# Reading an antibody interface with a Candolleomyces DRBM protein

The target is a DRBM domain-containing protein from Candolleomyces: MSDSTRDYIQMVHNQVAGSQWEHLPNRGSNLHAVRLLVNGVEQGRATATRRNTAKKIIAYAYLRGLGWVPRDEEMES

The starting binder is an antibody Fv: VH: QVQLVQSGAEVKKPGSSVKVSCKASGYTDPIQGMHWVRQAPGQGLEWIGYILPYFGTTEYNQNFKDKATITADESTNTAYMELSSLRSEDTAFYFCARREEGYLYWGQGTTVTVSS VL: DIQLTQSPSSLSASVGDRVTMSCKSSQSLLLSFNGKNLLAWYQQKPGKAPKLLIYWGSTLQSGVPSRFSGSGSGTDFTLTISSLQPEDIATYYCHQMFIPLTFGGGTKLEIK

Backbone model:
């Protein structure tokens, strides 16, 4: 069984009302660009080689900023 | 230990603006949010909004989104809240509060008095 | 928005009494992925900032006397003072930390 407390994308989906993901154009780059909206207001953006990696970066930073999750050293360099 | 030190008391006239500062010292995590809360004299606590310094994004209580502007300067570990178009009903204590895991850690508060 | 209703609005008790006060939420405060309630209790004395007593619904903050405890889950929460002391005169607020943040209206505690 995986530890669901480390699925930050799913945590945002399940517990952040009004959350939506948007994929952004990223011209001149192989990276995917994504932003998180909460009730239509941008709450973070990131780029990464995979869309889910970009989402995970944003989801962690958002949840960490709200104090809902502890510091995760794997997510912070 | 985080210490939050707010700027001093302000006396302002109606129609003016005020900018309150909140300096964090000690260990700080740039991901953690900074909130602002007001308390009118003899009244309860009312959340104004917060800033997430990592992304520079803000979210406001709808009652304050045309009144308050929250900013931060990460180089000085200082958050700011500006109140515009001050009215007598804006007279209150204004607290900054750092978001911790499951709670808020509070600054000492700043009195803003708006009188003609 | 999540509304918090505290009761009673004021309370008078004698030193040594067991004191309880209630906080009821219009929605569940349970954060499903960690099983903890996103609710805190604060003590505020006149002219001072709120002081944290209890967080995650029932976790006692370091340095807070053990006579304070928090209980409940979901929508119904209780703050208990097992033996009231004179220095416990204050207003007590519950506070929930889903966005937007809201506070209860407070329970003002006085000593007889």
């Amino acid at each position: 069984m995986s530890d669901s407390t480390r699925d930050y994308i799913q945590m945002v989906h399940n517990q952040v009302a009004g959350s939506q993901w948007e994929h952004l154009p990223n011209r001149g780059s192989n990276l995917h660009a994504v932003r998180l909206l909460v009730n239509g207001v941008e709450q973070g953006r990131a780029t990464a080689t995979r869309r889910n990696t970009a989402k995970k970066i944003i989801a962690y930073a958002y949840l960490r900023g709200l104090g809902w999750v502890p510091r995760d050293e794997e997510m912070e360099s | 230990q985080v210490q939050l030190v707010q700027s001093g008391a302000e006396v302002k006239k109606p129609g003016s603006s005020v900018k309150v500062s909140c300096k964090a010292s000690g260990y700080t995590d740039p991901i953690q949010g900074m909130h602002w809360v007001r308390q009118a004299p003899g009244q309860g606590l009312e959340w104004i909004g917060y800033i997430l310094p990592y992304f520079g994004t803000t979210e406001y209580n709808q009652n304050f989104k045309d009144k308050a502007t929250i900013t931060a300067d990460e180089s000085t570990n200082t958050a700011y809240m500006e109140l515009s178009s001050l009215r007598s009903e804006d007279t209150a204590f204004y607290f900054c509060a750092r978001r911790e895991e499951g709670y808020l850690y509070w600054g000492q508060g700043t009195t803003v008095t708006v009188s003609s | 928005d999540i509304q918090l209703t505290q009761s009673p609005s004021s309370l008078s008790a004698s030193v040594g009494d067991r004191v309880t006060m209630s906080c009821k939420s219009s929605q569940s405060l349970l954060l499903s992925f960690n099983g903890k309630n996103l609710l805190a209790w604060y003590q505020q004395k006149p002219g001072k900032a709120p002081k944290l007593l209890i967080y995650w619904g029932s976790t006692l903050q370091s340095g807070v006397p053990s006579r304070f405890s928090g209980s409940g889950s979901g929508t119904d929460f209780t703050l208990t003072i097992s033996s009231l002391q004179p220095e416990d005169i204050a207003t007590y607020y519950c506070h929930q930390m889903f966005i937007p943040l809201t506070f209860g209206g407070g329970t003002k505690l006085e000593i007889k």

The site spans a target strand around Q43, a helix carrying A61, R64 and L66, and the following loop around W68, with Q15 and E76 contributing from other helices. Antibody residues carry H: for heavy or L: for light, and target residues have no prefix. Numbering runs sequentially along each chain.

All structures and binding effects described here are computed, not measured. Each mutant is built on the best design so far, the incumbent, and compared with it.

## 1. L:L31F + L:I99T

L:L31 rests against Q15 and W68, and L:I99 against L66, so what happens when both change? The pair is expected to hurt. Both new residues keep those partners, but L:S32 loses its backbone hydrogen bond to Q15, and L:F33 leaves W68 and V69. The larger ring may disturb its loop.

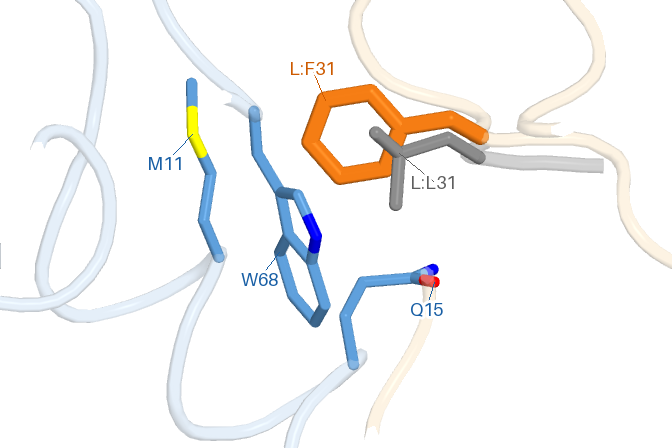
L:L31F with target M11, Q15 and W68, showing the old side chain in gray, the new in orange and the target in blue. Each close-up shows one of several predicted models, with close polar atoms joined by dashes; a bond that most other predictions lack is treated as absent in the text.

## 2. H:T58S + L:N34D

The H:T58 backbone hydrogen-bonds to Q43, while L:N34 only grazes W68. Do two modest substitutions matter? They are predicted to be deleterious. The Q43 bond disappears, L:D34 has no stable contact, and L:F33 loses W68. Either substitution could be responsible.

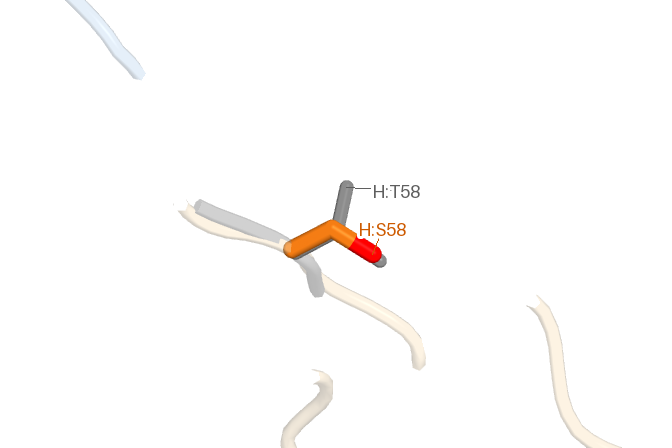
H:T58S, with no target residue near enough to draw.

## 3. H:L52I + L:L38W

What comes of replacing H:L52, which lies against Y62 and G65, and L:L38, which meets W68? The mutant is predicted to be very harmful. It cannot be reliably placed on the target, so no contacts explain the result.

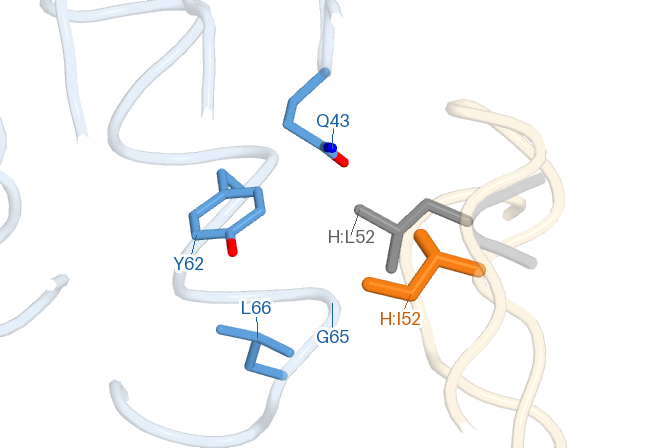
H:L52I with target Q43, Y62, G65 and L66.

## 4. H:I31K

H:I31, in CDR-H1, touches A61, R64 and E76. How does lysine fare there? It is expected to help, and this mutant becomes the incumbent. H:K31 lies along Y60, A61 and R64, makes a backbone hydrogen bond with G65 and forms a salt bridge with E76. Its longer reach probably covers the helix better while bringing a positive charge to the glutamate.

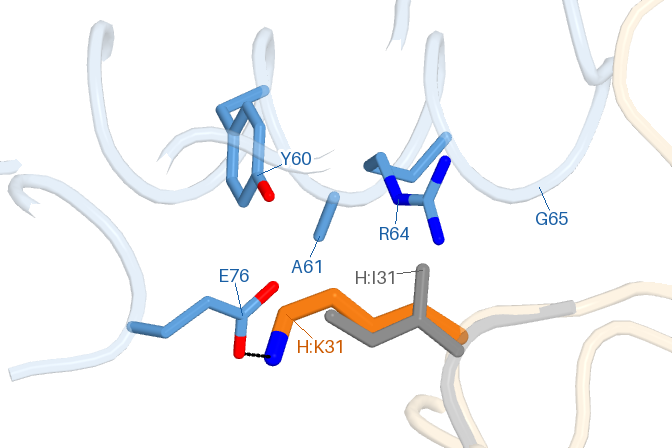
H:I31K with target Y60, A61, R64, G65 and E76.

## 5. H:D29G

H:D29 now forms salt bridges with R64 and R71, but sits near the similarly charged E76. What does removing its side chain do? This is predicted to be strongly deleterious. Glycine holds no lasting contact, and L:S32 loses its backbone bond to Q15, although L:L31 gains contact there. Attraction to the arginines apparently outweighs repulsion from E76.

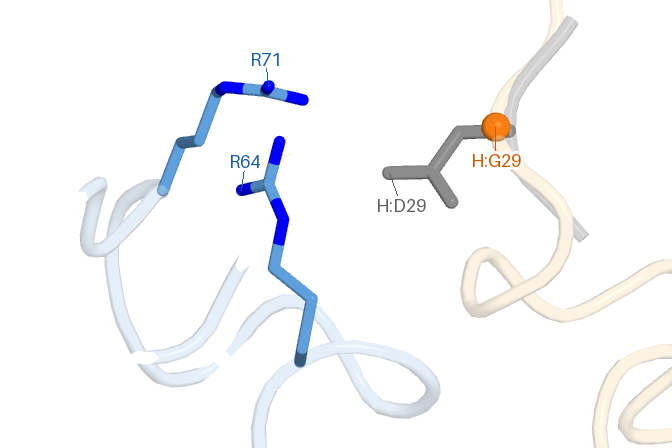
H:D29G with target R64 and R71.

## 6. H:F55I

H:F55, in CDR-H2, spans strand residues Q43 and G44 and helix residues I58 and A61. What if it becomes isoleucine? The substitution is expected to hurt badly. Isoleucine keeps the strand contacts but loses the helix, suggesting that hydrophobicity is not enough without the ring's reach.

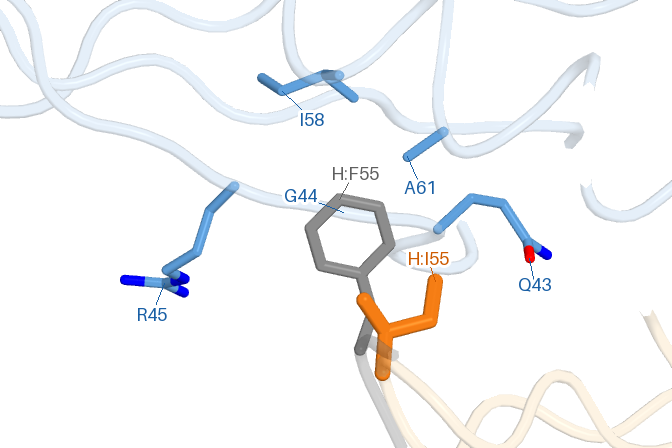
H:F55I with target Q43, G44, R45, I58 and A61.

## 7. H:T57H + L:L38Y

H:T57 touches E42 and Q43 and hydrogen-bonds to the latter, while L:L38 meets W68. How do rings fare at both positions? They are predicted to be very harmful. No dependable binding arrangement emerges, so crowding at either site is only a guess.

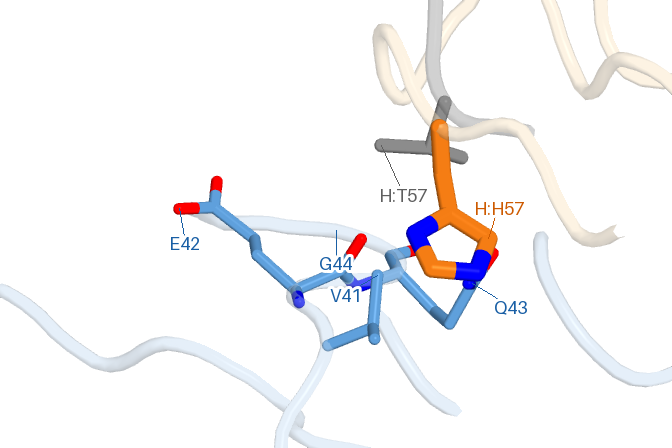
H:T57H, laid onto the incumbent's pose, with target V41, E42, Q43 and G44.

## 8. H:T57S + L:M97L

What if H:T57, bonded to Q43, shrinks to serine while L:M97, whose backbone bonds to W68, becomes leucine? The pair is predicted to be neutral, and the incumbent stays. Serine keeps the Q43 hydrogen bond and adds one to that residue's backbone, while L:L97 only brushes W68. A gain and a loss may cancel.

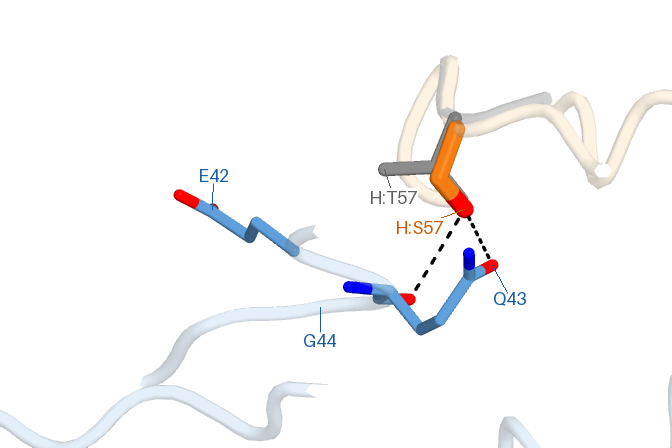
H:T57S with target E42, Q43 and G44.

## 9. H:T57V

Valine resembles threonine in shape but has no hydroxyl. How does it serve at H:T57, against E42 and Q43? It is expected to hurt. Valine still touches Q43 but loses the hydrogen bond and the E42 contact, which suggests that the hydroxyl matters.

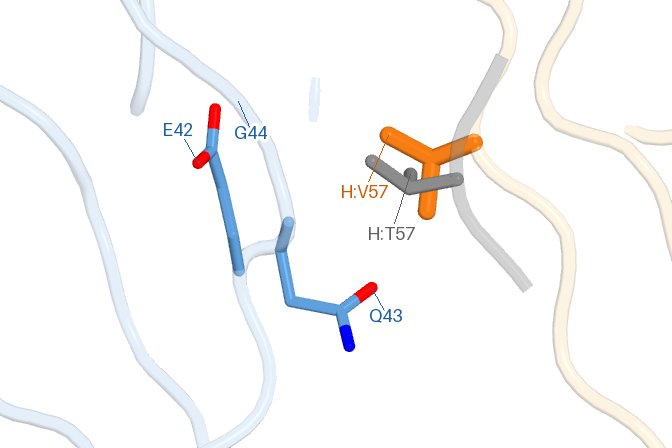
H:T57V with target E42, Q43 and G44.

## 10. H:T57L

What about the larger leucine where H:T57 meets E42 and Q43? This is predicted to be severely deleterious, and the complex has no trustworthy geometry. Taken with the other substitutions here, it suggests a tight, polar spot.

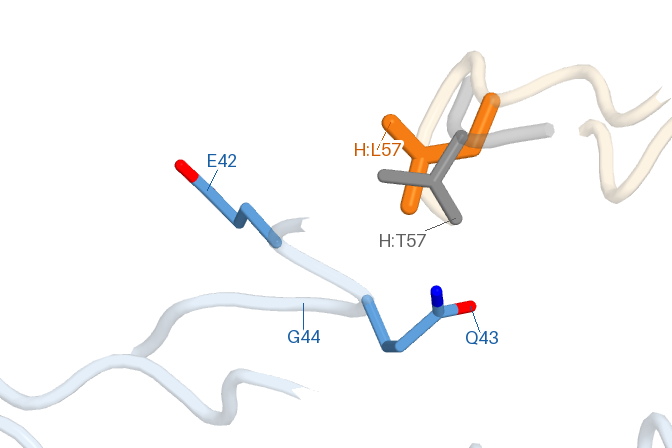
H:T57L with target E42, Q43 and G44.

## 11. H:E101A + L:W56L

H:E101 forms a salt bridge with R64 and touches P70, while L:W56 leans on W68. What follows from trimming both? The mutant is expected to hurt greatly. Neither replacement keeps a stable contact, and the antibody sits differently on the target. Losing both supports may permit the shift, but their effects cannot be separated.

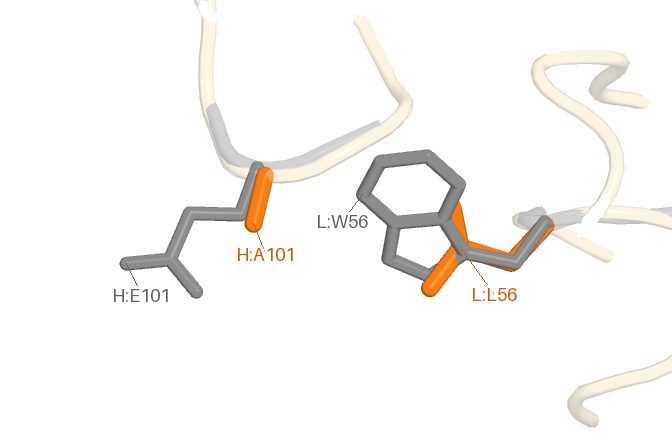
H:E101A + L:W56L, with the old binder laid onto the new pose and no target residue near enough to draw.

## 12. H:K31Y + H:T57S

H:K31 lies along the helix and pairs with E76, and H:T57 bonds to Q43. How do tyrosine and serine compare? They are predicted to be beneficial, and both enter the incumbent. Tyrosine covers Y60, A61, R64 and E76, and serine again adds a bond to the Q43 backbone.

These contacts seem to outweigh losing the lysine's bonds and the salt bridges from H:D29 to R71 and H:E101 to R64. H:D29 also escapes its closeness to E76. Neither substitution can take sole credit.

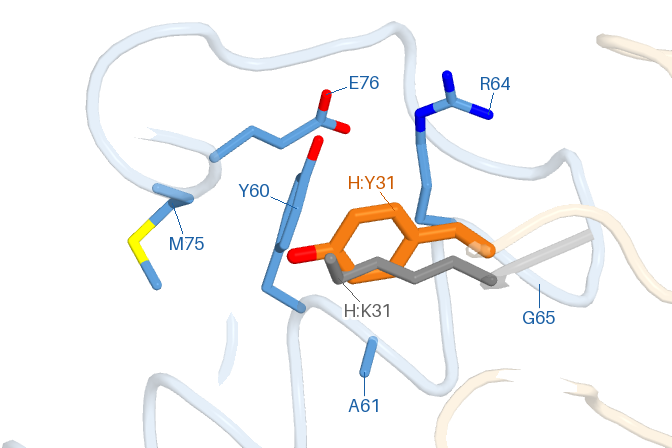
H:K31Y with target Y60, A61, R64, G65, M75 and E76.

## 13. H:D29H + H:L52E

H:D29 still pairs with R64, and H:L52 rests on Y62 and G65. What if the first loses a negative charge and the second gains one? The result is predicted to be highly harmful, with no reliable placement of the antibody. A broken salt bridge and a buried carboxylate are both plausible causes.

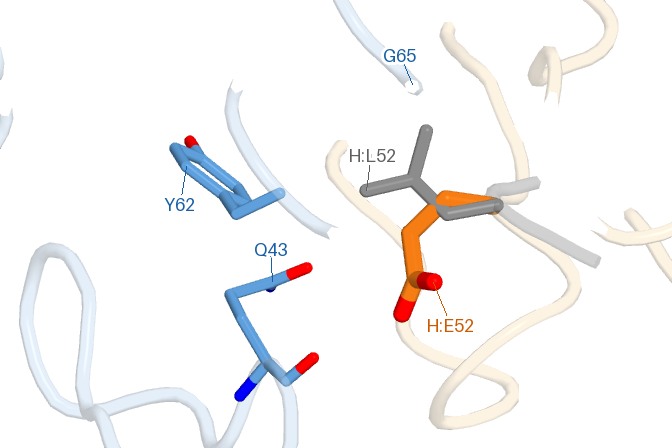
H:L52E, laid onto the incumbent's pose, with target Q43, Y62 and G65.

## 14. H:F55K + L:I99Y

With H:F55 against G44, I58 and A61, and L:I99 against L66, what do lysine and tyrosine bring? They are expected to hurt substantially. Lysine trades the ring's packing for a hydrogen bond to the Q43 backbone. Tyrosine keeps L66, but H:G33, H:Y50 and H:L52 each lose a helix contact. Losing the ring is a likely contributor, as with H:F55I.

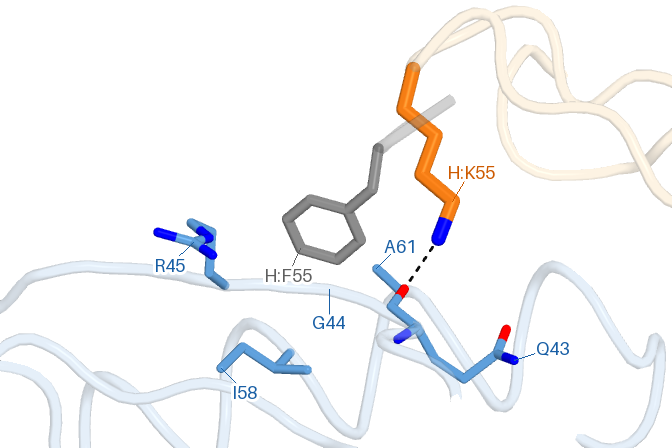
H:F55K with target Q43, G44, R45, I58 and A61.

## 15. H:Y50Q + L:N34R

H:Y50 presses on L66, while L:N34 hardly reaches W68. What does changing both do? The pair is predicted to be helpful and is carried forward. L:R34 hydrogen-bonds to the W68 backbone and H:E59 gains contact with Y62. Meanwhile H:Q50 only skims L66, H:R99 and H:G102 lose contacts with G67, and L:W56 leaves W68. Arginine's reach or room freed near H:E59 might explain the net gain.

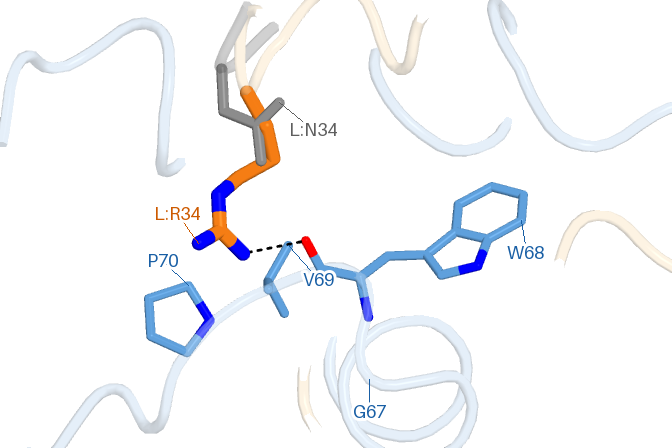
L:N34R with target G67, W68, V69 and P70.

## 16. H:L52F + H:R99Q

H:L52 touches Y62 and G65, and H:R99 both touches L66 and bonds to its backbone. How do phenylalanine and glutamine fare? They are predicted to be harmless but no better, so the incumbent stays. Both preserve the old contacts, with phenylalanine adding L66 and glutamine adding G67. H:G102 regains its backbone bond to G67 while H:G33 loses its bond to G65, perhaps an even trade.

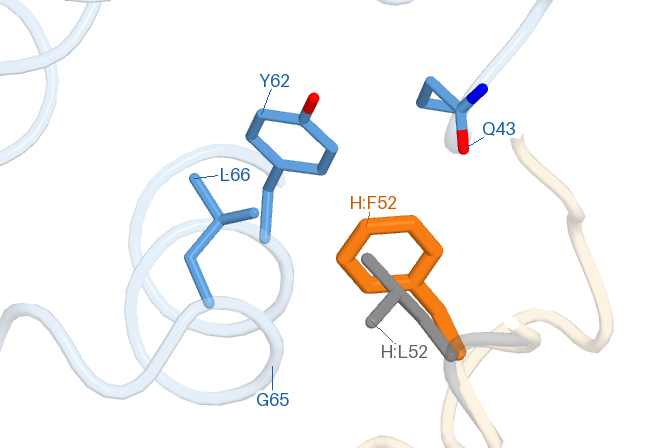
H:L52F with target Q43, Y62, G65 and L66.

## 17. H:E100S + L:R34W

H:E100 just grazes G67, and L:R34 bonds to the W68 backbone. What happens with serine and tryptophan? The mutant is predicted to be deleterious. Serine remains marginal, and tryptophan lies against V69 and P70 without that bond, while L:F33 loses Q15 and W68. The contacts point toward the light-chain substitution, though it is not tested alone.

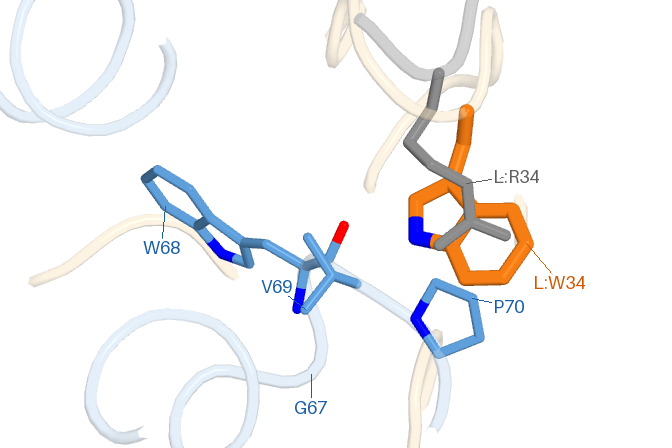
L:R34W with target G67, W68, V69 and P70.

## The best design and what the target wants

Mutant 15 is the best overall, and is predicted to bind far better than the start. It carries H:I31Y + H:Y50Q + H:T57S + L:N34R, and its interface is modelled with confidence.

Its sequences are: VH: QVQLVQSGAEVKKPGSSVKVSCKASGYTDPYQGMHWVRQAPGQGLEWIGQILPYFGSTEYNQNFKDKATITADESTNTAYMELSSLRSEDTAFYFCARREEGYLYWGQGTTVTVSS VL: DIQLTQSPSSLSASVGDRVTMSCKSSQSLLLSFRGKNLLAWYQQKPGKAPKLLIYWGSTLQSGVPSRFSGSGSGTDFTLTISSLQPEDIATYYCHQMFIPLTFGGGTKLEIK

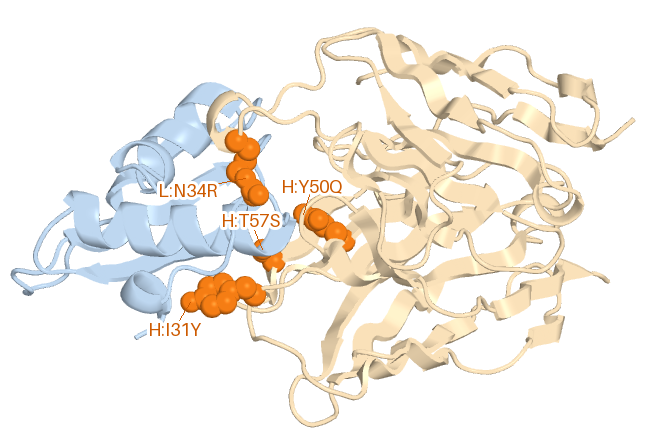
The whole final complex, with the target pale blue, the binder pale orange and side chains that differ from the start as orange spheres.

The clearest lessons come from single substitutions. The predictions favor an acidic residue at H:29 facing R64, an aromatic ring at H:55 bridging strand and helix, and a small hydroxyl side chain at H:57 beside Q43. At H:31 they favor a side chain long enough to reach Y60, as lysine and tyrosine both do.

Paired substitutions support more tentative preferences: leucine or phenylalanine at H:52, a hydrogen-bond donor at H:99 for the L66 backbone, and arginine at L:34 for the W68 backbone. Hydrophobic L:L31, L:F33, L:L38 and L:F98 surround W68, and every mutant that separates L:F33 from it is expected to hurt.

The predictions argue against removing the H:29 charge or the H:55 ring, and against nonpolar or bulky residues at H:57. With less certainty, they also disfavor large aromatics at L:38 and trimming H:E101 and L:W56 together.